# Mutating an antibody Fv against a Streptomyces DeoR family regulator

The target was a DeoR family transcriptional regulator from Streptomyces, possibly a single domain of it.

Target sequence: MSASTDRARIRTLLATVRREGGIWTTSRAQDVYRPLGIVQRGTARRDLALLAEHGHLVEVPGHDRTYRVNQARDAA

Starting Fv, with the heavy chain (HC) and light chain (LC) each numbered sequentially: VH: QVQLVQSGAEVKKPGASVKVSCKASGYTFTTYGITWVRQAPGQGLEWMGWILVDTGFINYAQRLQGRVTMTTDTSTSTAYMELRSLRSDDTAVYYCARMTYVYPGRGTIAFDPWGQGTLVTVSS VL: DIQMTQSPSSLSASVGDRVTITCRASQSISSYLNWYQQKPGKAPKLLISAASNLQSGVPSRFSGSGSGTDFTLTISSLQPDDFATYYCQQTYGAPTTFGQGTKLEIK

A model of the two together, with the target as the first chain:
């Protein structure tokens, strides 16, 4: 898969996170990716972590690899 | 309210290309995907591919890989499907449809609404 | 690919009958199953999403049930407007796939 395909995938996850809000886990990201043909759990896990690293998500205190939308960054 | 209006019927010779348009109205074009489905005369539905307008993510049906291109023009809220190297077994009605999500929370993809269909006839 | 098999391929029924159409997936698709209605010369119309969610404007005589591999579309009392071909579709996995269709004819 090309870098542009990876970018489109990650943008799709971010757009879905912003649209739906709520709590995001690897399993929930897998539900977004599975009909798109992206089946590896590690891809979903790494993409959520990347979104958090770039400030789009914030890890929920006391919960490993559980995220919510960063309202301060993504509010427009 | 939500409506997809497709371009008119086309008659083509084998080896030619066809480009079908699908103009969306009544909703925010960039927040949904567009899918293309075709139906040969008397046959069932065959998924051709989809494009997620906002992000540019594209999947094509494996059988059509290399022959099909799906694009969008967000300034006109229009999706396009081009099929190249046409064969007689490409004769079908070609539909566009909007990909939907179930709110709130966990969404599922469904196709609603559909365009009216575009008959493409490929004859030698 | 996930294969979707509909039963029956066609059936004849009378107005007022209870009609049941089934769809079987080749592997579990959870509840990611849609039903469409198509009348001759017309585009398909979404009836039911996520196995059981009736779409706005669809008559309440239509219902869907099932999870995993076995799914059912039911018309509780058949009306003349229901003469059509019905398709199931899974959107659990890539690529999305349709059943072969069930043609419902008036006896």
């Amino acid at each position: 898969m090309s870098a542009s395909t990876d970018r489109a995938r990650i943008r799709t996850l971010l757009a879905t996170v912003r649209r739906e809000g709520g709590i995001w886990t690897t399993s929930r990201a897998q539900d977004v990716y599975r009909p798109l043909g992206i089946v590896q759990r590690g891809t979903a896990r790494r993409d959520l972590a990347l979104l958090a690293e770039h400030g789009h998500l914030v890890e929920v205190p006391g919960h490993d690899r559980t995220y919510r939308v960063n309202q301060a960054r993504d509010a427009a | 309210q939500v409506q997809l209006v497709q371009s008119g019927a086309e008659v083509k010779k084998p080896g030619a290309s066809v480009k079908v348009s699908c103009k969306a109205s009544g909703y925010t074009f960039t927040t949904y995907g567009i899918t293309w489905v075709r139906q040969a005369p008397g046959q069932g539905l065959e998924w051709m591919g989809w494009i997620l307008v906002d992000t540019g993510f594209i999947n094509y049906a494996q059988r059509l890989q290399g022959r099909v291109t799906m694009t969008t023009d967000t300034s006109t809220s229009t999706a396009y499907m081009e099929l190249r190297s046409l064969r007689s077994d490409d004769t079908a009605v070609y539909y566009c449809a909007r990909m939907t999500y179930v709110y709130p929370g966990r969404g599922t993809i469904a196709f609603d609404p559909w365009g009216q269909g575009t008959l493409v006839t490929v004859s030698s | 690919d996930i294969q979707m098999t509909q039963s029956p391929s066609s059936l004849s029924a009378s107005v007022g009958d209870r009609v049941t159409i089934t769809c079987r997936a080749s592997q579990s698709i959870s509840s990611y199953l849609n039903w469409y209605q198509q009348k001759p010369g017309k585009a398909p119309k979404l009836l039911i999403s996520a196995a059981s969610n009736l779409q706005s404007g669809v008559p309440s005589r239509f219902s869907g049930s099932g999870s995993g591999t076995d799914f059912t579309l039911t018309i509780s009392s058949l009306q003349p407007d229901d003469f059509a071909t019905y398709y199931c579709q899974q959107t659990y996995g890539a690529p999305t796939t349709f059943g072969q269709g069930t043609k419902l004819e008036i006896k």

Every structure and binding outcome here came from a model, and none was measured.

## CDR contacts from target Ala8 to Ile38

The first mutant changed HC Ile109 to Leu and LC Tyr92 to Arg. Ile109 had rested on target Pro35, while Tyr92 lay against target Arg34 and shared a backbone hydrogen bond with it. Predicted affinity was far lower than for the starting design. No reliable binding pose emerged. Setting one arginine against another may have caused repulsion, though the change at HC 109 could also have contributed.

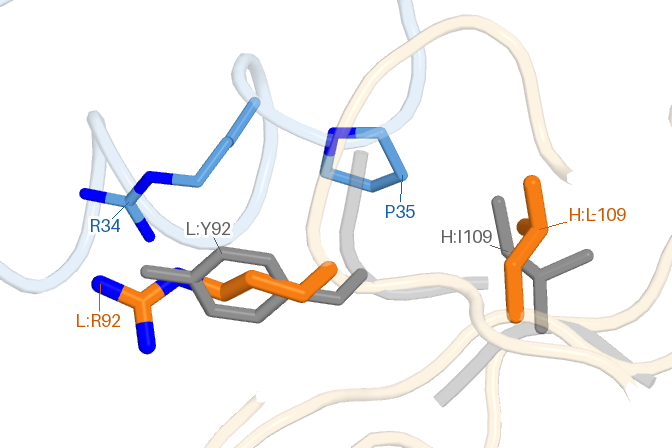
LC Tyr92 to Arg and HC Ile109 to Leu near target Arg34 and Pro35, with old side chains gray, new ones orange and target residues blue. In every panel, a dashed line is a polar contact in that particular model; the text goes by what most predictions agree on, which may be fewer bonds.

The next paired HC Leu52 to Ala with HC Phe57 to Tyr. Both old residues touched target Leu36, and Phe57 also reached Ala8, Arg9 and Ile38. The modelled interaction got much weaker. The complex could not be placed with confidence. Alanine removes nonpolar surface and tyrosine adds a hydroxyl, and either might have disturbed this largely hydrophobic patch.

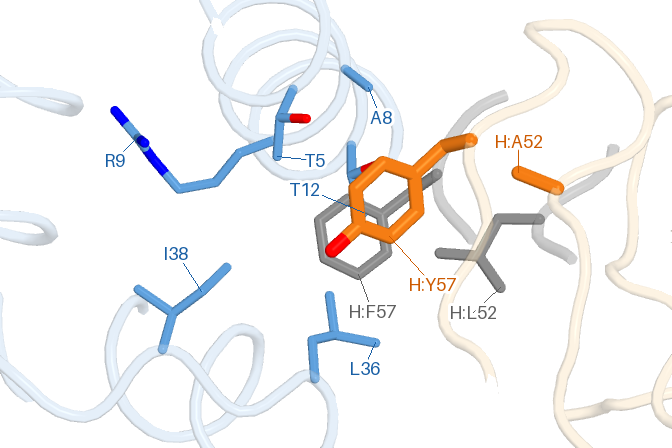
HC Phe57 to Tyr and Leu52 to Ala, laid onto the earlier pose, near target Ala8, Arg9, Leu36 and Ile38.

HC Thr31 to Ile was then combined with LC Thr91 to Arg. Thr31 had no consistent target contact, and Thr91 only grazed target Pro35. This mutant scored far below the starting design. Its pose was uncertain, but a long, charged side chain plausibly fitted poorly beside the proline.

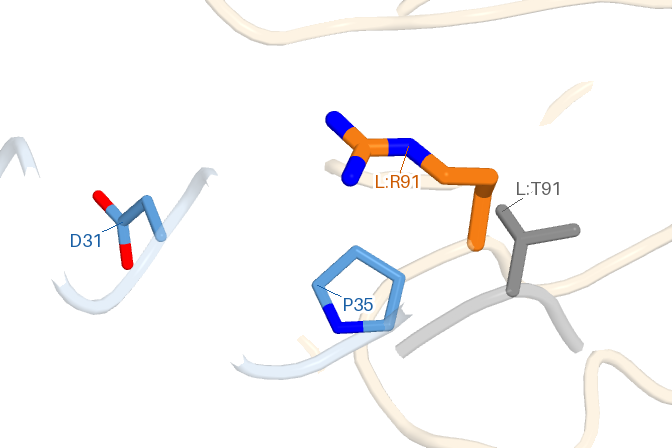
LC Thr91 to Arg near target Asp31 and Pro35.

LC Thr91 to Arg appeared again with LC Tyr92 to Ile, altering the neighbors of target Pro35 and Arg34. The pair was predicted to be very harmful. Again there was no dependable pose. Arg91 was a suspect in both mutants that carried it, although here the loss of the ring against Arg34 offered another explanation.

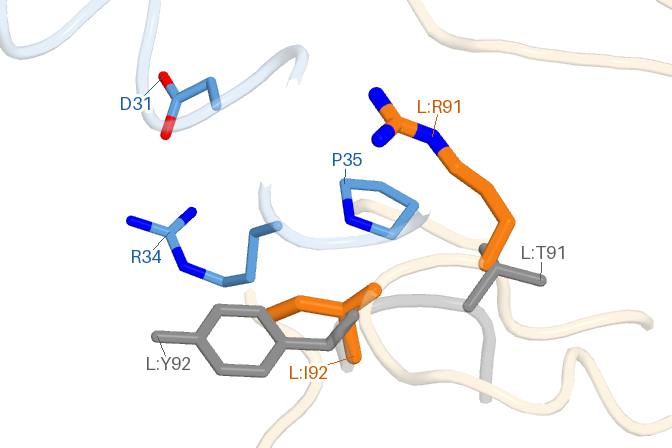
LC Tyr92 to Ile and Thr91 to Arg near target Asp31, Arg34 and Pro35.

## LC CDR1 and the HC loops

Another mutant changed HC Phe57 to Leu, in the patch around target Leu36, and LC Tyr32 to Arg, where the tyrosine brushed target Arg34. It came out about level in the prediction, so the starting design remained the running best. Leu57 kept only the contact with target Ala8, and Arg32 sat near the like charge of Arg34. New contacts may have compensated: HC Thr55 met target Ala8, HC Tyr101 met Arg19, and HC Gly107 formed a backbone hydrogen bond with Glu20.

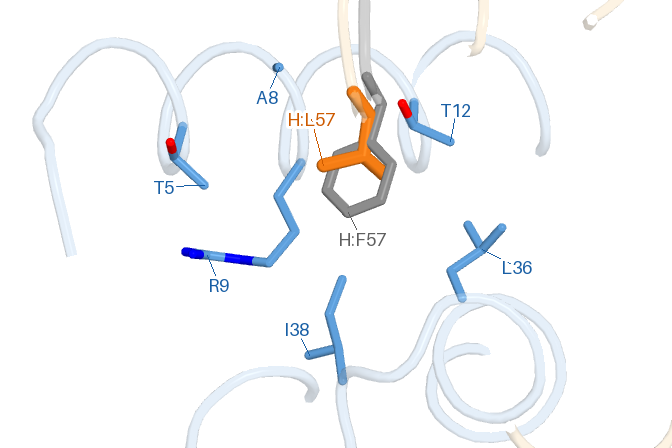
HC Phe57 to Leu near target Ala8, Arg9, Leu36 and Ile38.

LC Tyr32 to Ile altered that same marginal contact with target Arg34, this time alone. Predicted affinity was higher, and the mutant became the running best. Ile32 hardly touched Arg34 either. The gains were elsewhere: HC Thr55 reached target Ala8, and HC Tyr101 settled against target Val32 and hydrogen-bonded to its backbone. Removing the bulky ring may have let the Fv seat differently.

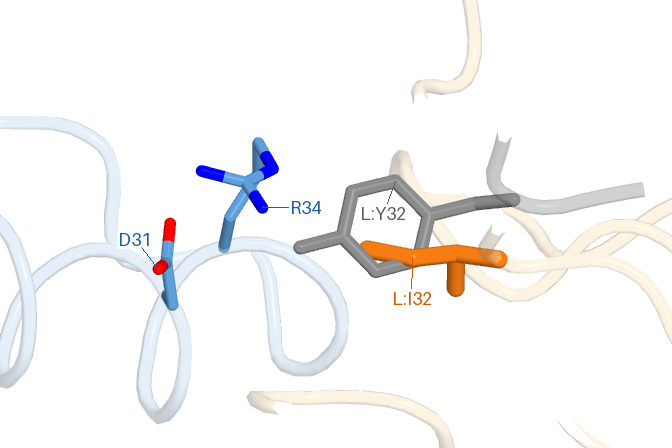
LC Tyr32 to Ile near target Asp31 and Arg34.

On that background came HC Phe57 to Asn and HC Tyr103 to Pro. Phe57 had covered target Ala8, Leu36 and Ile38, and Tyr103 leaned on Glu20. The mutant fell far behind in the prediction. No trustworthy pose was found. Asparagine is a poor substitute for a ring among nonpolar residues, and proline might have bent HC CDR3 unfavorably.

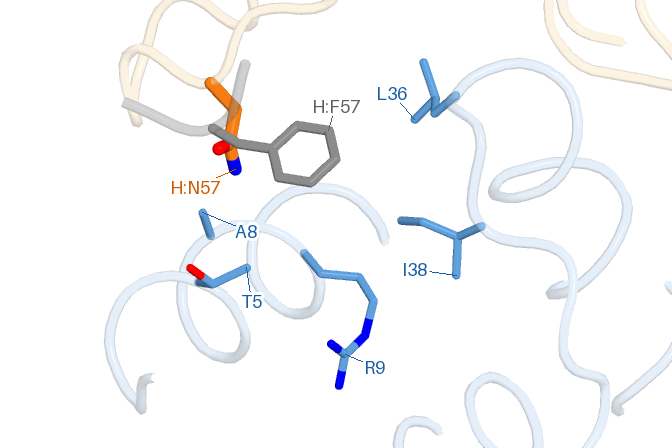
HC Phe57 to Asn near target Ala8, Leu36 and Ile38.

## HC CDR2 and target Leu36

HC Trp50 to Leu was tried with HC Asp54 to Asn. Trp50 touched target Leu36, while Asp54 had no regular partner. The modelled interaction got stronger, and both mutations joined the running best. Leu50 still met Leu36, and Asn54 skimmed target Ala15. HC Asn59 gained a hydrogen bond to the Leu36 backbone, HC Thr55 a backbone hydrogen bond with target Arg11, and HC Pro104 a contact with Glu20. The contacts gained with LC Ile32 disappeared. A smaller residue at HC 50 perhaps let the loop approach Leu36 more closely, but neither mutation was tested alone.

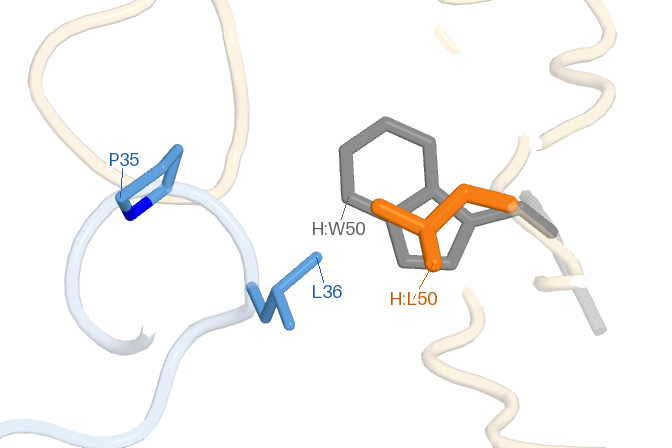
HC Trp50 to Leu near target Pro35 and Leu36.

The same positions changed again with HC Leu50 to Ala and HC Asn54 to Lys, where the old residues touched target Leu36 and, faintly, Ala15. Predicted affinity dropped steeply. The model settled on no clear pose. Alanine was possibly too short to reach Leu36, and lysine may have been unwelcome near an arginine-rich helix.

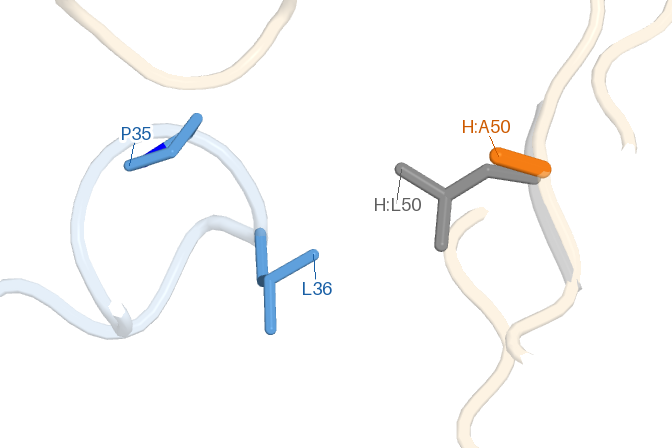
HC Leu50 to Ala, laid onto the earlier pose, near target Pro35 and Leu36.

HC Asn59 to Asp was a single mutation of the residue hydrogen-bonded to the backbone of target Leu36. It scored far below the running best. With no credible pose to inspect, chemistry offered the best clue. Asparagine's amide can donate a hydrogen bond to a backbone carbonyl, whereas aspartate, nearly identical in shape, normally cannot and would repel that oxygen.

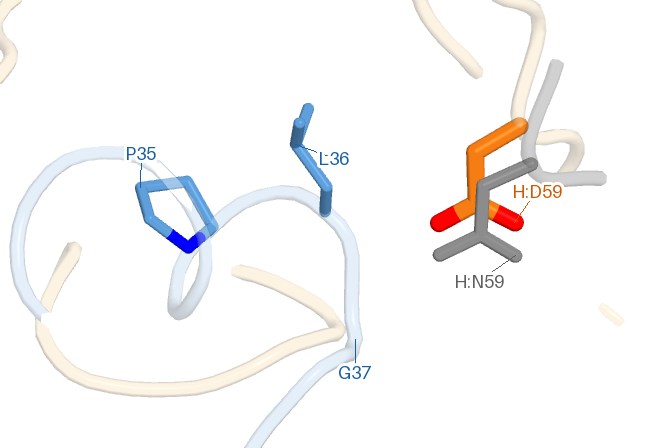
HC Asn59 to Asp near target Pro35, Leu36 and Gly37.

## The CDR3 loops and their neighbors

HC Tyr101 to Pro came together with LC Gly93 to Arg. Tyr101 had lain against target Arg19, and Gly93 made glancing contact with Arg34 and Pro35. This mutant came out ahead in the prediction and became the running best. Pro101 had no steady partner, but Arg93 lay along target Arg34 and Val39, and LC Ala94 reached Leu36. At target Glu20, HC Arg106 took over from HC Pro104 and Gly105, adding packing and a backbone hydrogen bond. Arginine's long aliphatic stem probably supplied surface that glycine lacked, and proline may have reshaped HC CDR3, so the credit could not be divided.

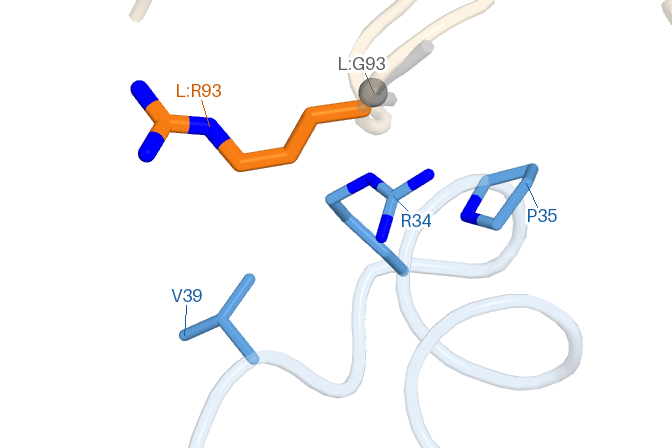
LC Gly93 to Arg near target Arg34, Pro35 and Val39.

HC Leu52 to Tyr and HC Thr55 to Val followed. Leu52 bridged target Thr12 and Leu36, while Thr55 touched and hydrogen-bonded to both Arg11 and Thr12. The modelled interaction became far weaker. Tyr52 kept only Leu36. Val55 retained the backbone bond with Arg11 and still touched Thr12, but lost the Thr12 hydrogen bond and the packing against Arg11. HC Leu50 left target Leu36, HC Phe57 left Arg9, and HC Arg106 lost its bond to Glu20, though HC Pro104 gained Arg19. Valine's missing hydroxyl and tyrosine's bulk were both plausible causes.

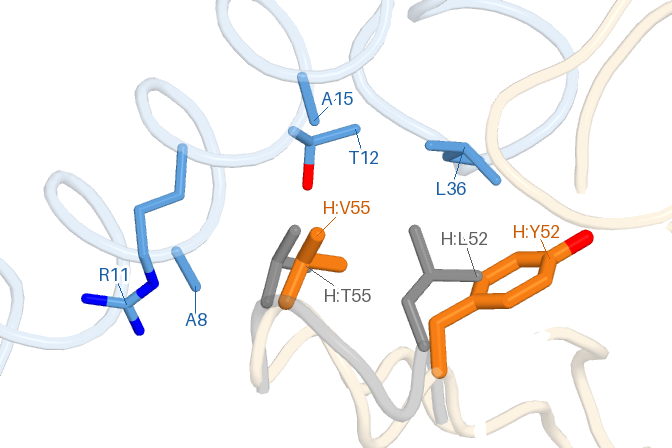
HC Thr55 to Val and Leu52 to Tyr near target Arg11, Thr12 and Leu36.

The reversion HC Leu50 to Trp, beside target Leu36, was paired with HC Gly105 to Lys, where the glycine just brushed target Glu20. Predicted affinity was lower. Trp50 still touched Leu36, but Lys105 found no lasting partner, and HC Arg106 lost its hold on Glu20. Either the larger ring or a disturbed CDR3 could have been responsible.

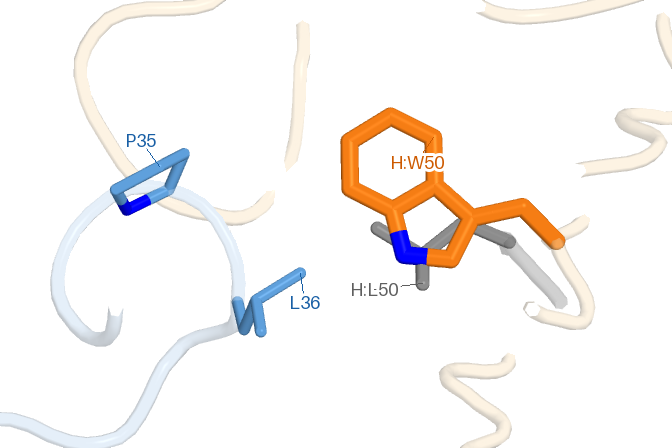
HC Leu50 to Trp near target Pro35 and Leu36.

HC Gly105 to Lys, at the edge of target Glu20, was also tried with HC Pro104 to Tyr, where the proline sat on target Ala15 and Thr16. The combination was predicted to be harmless, but it did not displace the running best. Tyr104 only grazed Glu20, Lys105 again had no steady contact, and HC Arg106 again let go of Glu20. The contacts did not explain why this cost so little. The result did hint that Trp50 had been the liability in the previous mutant.

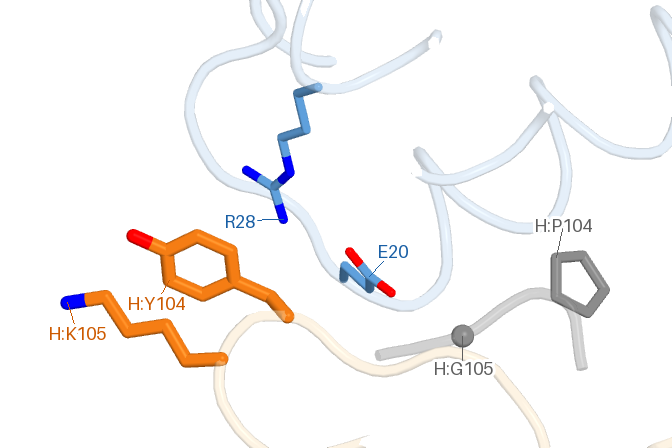
HC Pro104 to Tyr and Gly105 to Lys, with the old binder laid onto the new pose, near target Glu20 and Arg28.

## Around target Leu36 and Arg34

HC Leu50 to Lys and HC Tyr103 to Ile replaced two residues that both rested on target Leu36. The mutant came out far behind in the prediction. Its pose could not be resolved. Burying a charge against leucine would probably be costly, and isoleucine may have lacked the tyrosine's reach.

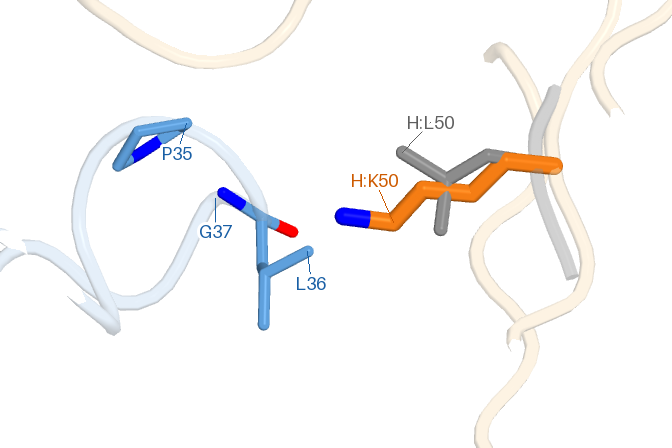
HC Leu50 to Lys, laid onto the earlier pose, near target Pro35, Leu36 and Gly37.

LC Ile32 to Asp put a negative charge where isoleucine had lightly touched target Arg34. It scored about the same as the running best and was not carried forward. Asp32 formed no salt bridge or other stable target contact, while HC Pro104 picked up target Arg19. This suggested that the earlier gain at LC 32 owed more to removing tyrosine than to adding isoleucine.

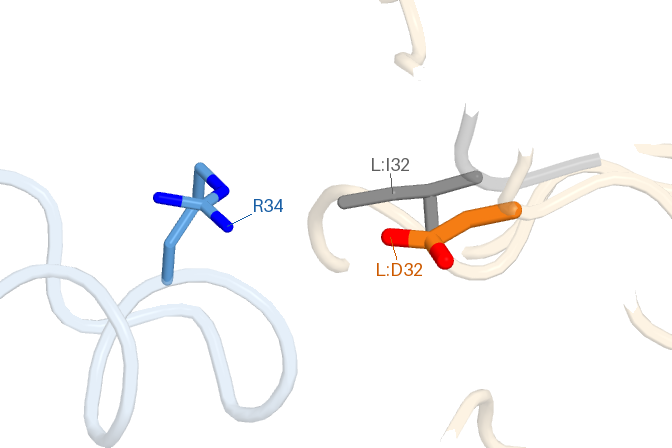
LC Ile32 to Asp near target Arg34.

## What the predictions favored

The best design overall carried HC Trp50 to Leu, Asp54 to Asn and Tyr101 to Pro, plus LC Tyr32 to Ile and Gly93 to Arg. Its predicted affinity was far higher than the starting design's, and its interface was modelled with confidence.

Final Fv: VH: QVQLVQSGAEVKKPGASVKVSCKASGYTFTTYGITWVRQAPGQGLEWMGLILVNTGFINYAQRLQGRVTMTTDTSTSTAYMELRSLRSDDTAVYYCARMTPVYPGRGTIAFDPWGQGTLVTVSS VL: DIQMTQSPSSLSASVGDRVTITCRASQSISSILNWYQQKPGKAPKLLISAASNLQSGVPSRFSGSGSGTDFTLTISSLQPDDFATYYCQQTYRAPTTFGQGTKLEIK

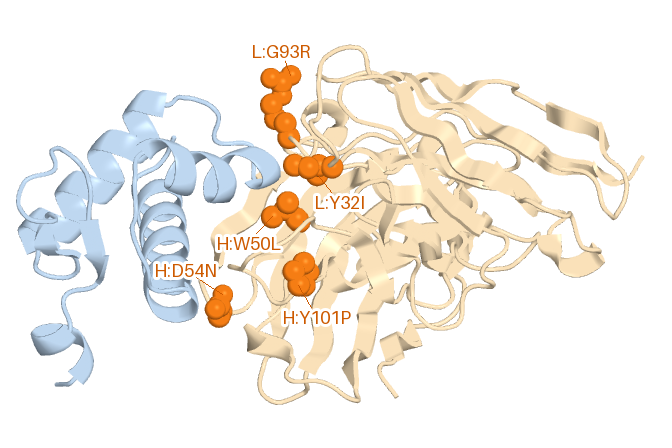
The whole final complex, with the target pale blue, the binder pale orange and the side chains that differ from the start as orange spheres.

The predictions favored surrounding target Leu36 with nonpolar surface, from HC Leu50, Leu52, Phe57 and Tyr103 and LC Ala94, while HC Asn59 offered its backbone a hydrogen bond. They also favored a small hydroxyl-bearing residue at HC 55 for target Thr12. HC Ile109 covered target Pro35, LC Tyr92 and Arg93 lay along Arg34, and HC Val102, Pro104 and Arg106 spanned the helix from Ala15 to Glu20. LC 32 did well with a side chain smaller than tyrosine.

The clearest thing to avoid was aspartate at HC 59. Evidence from paired mutations also argued against very small, bulky or charged replacements for HC Leu50 and Leu52, added polarity at HC 57, losing the ring at HC 103 or LC 92, and arginine at LC 91.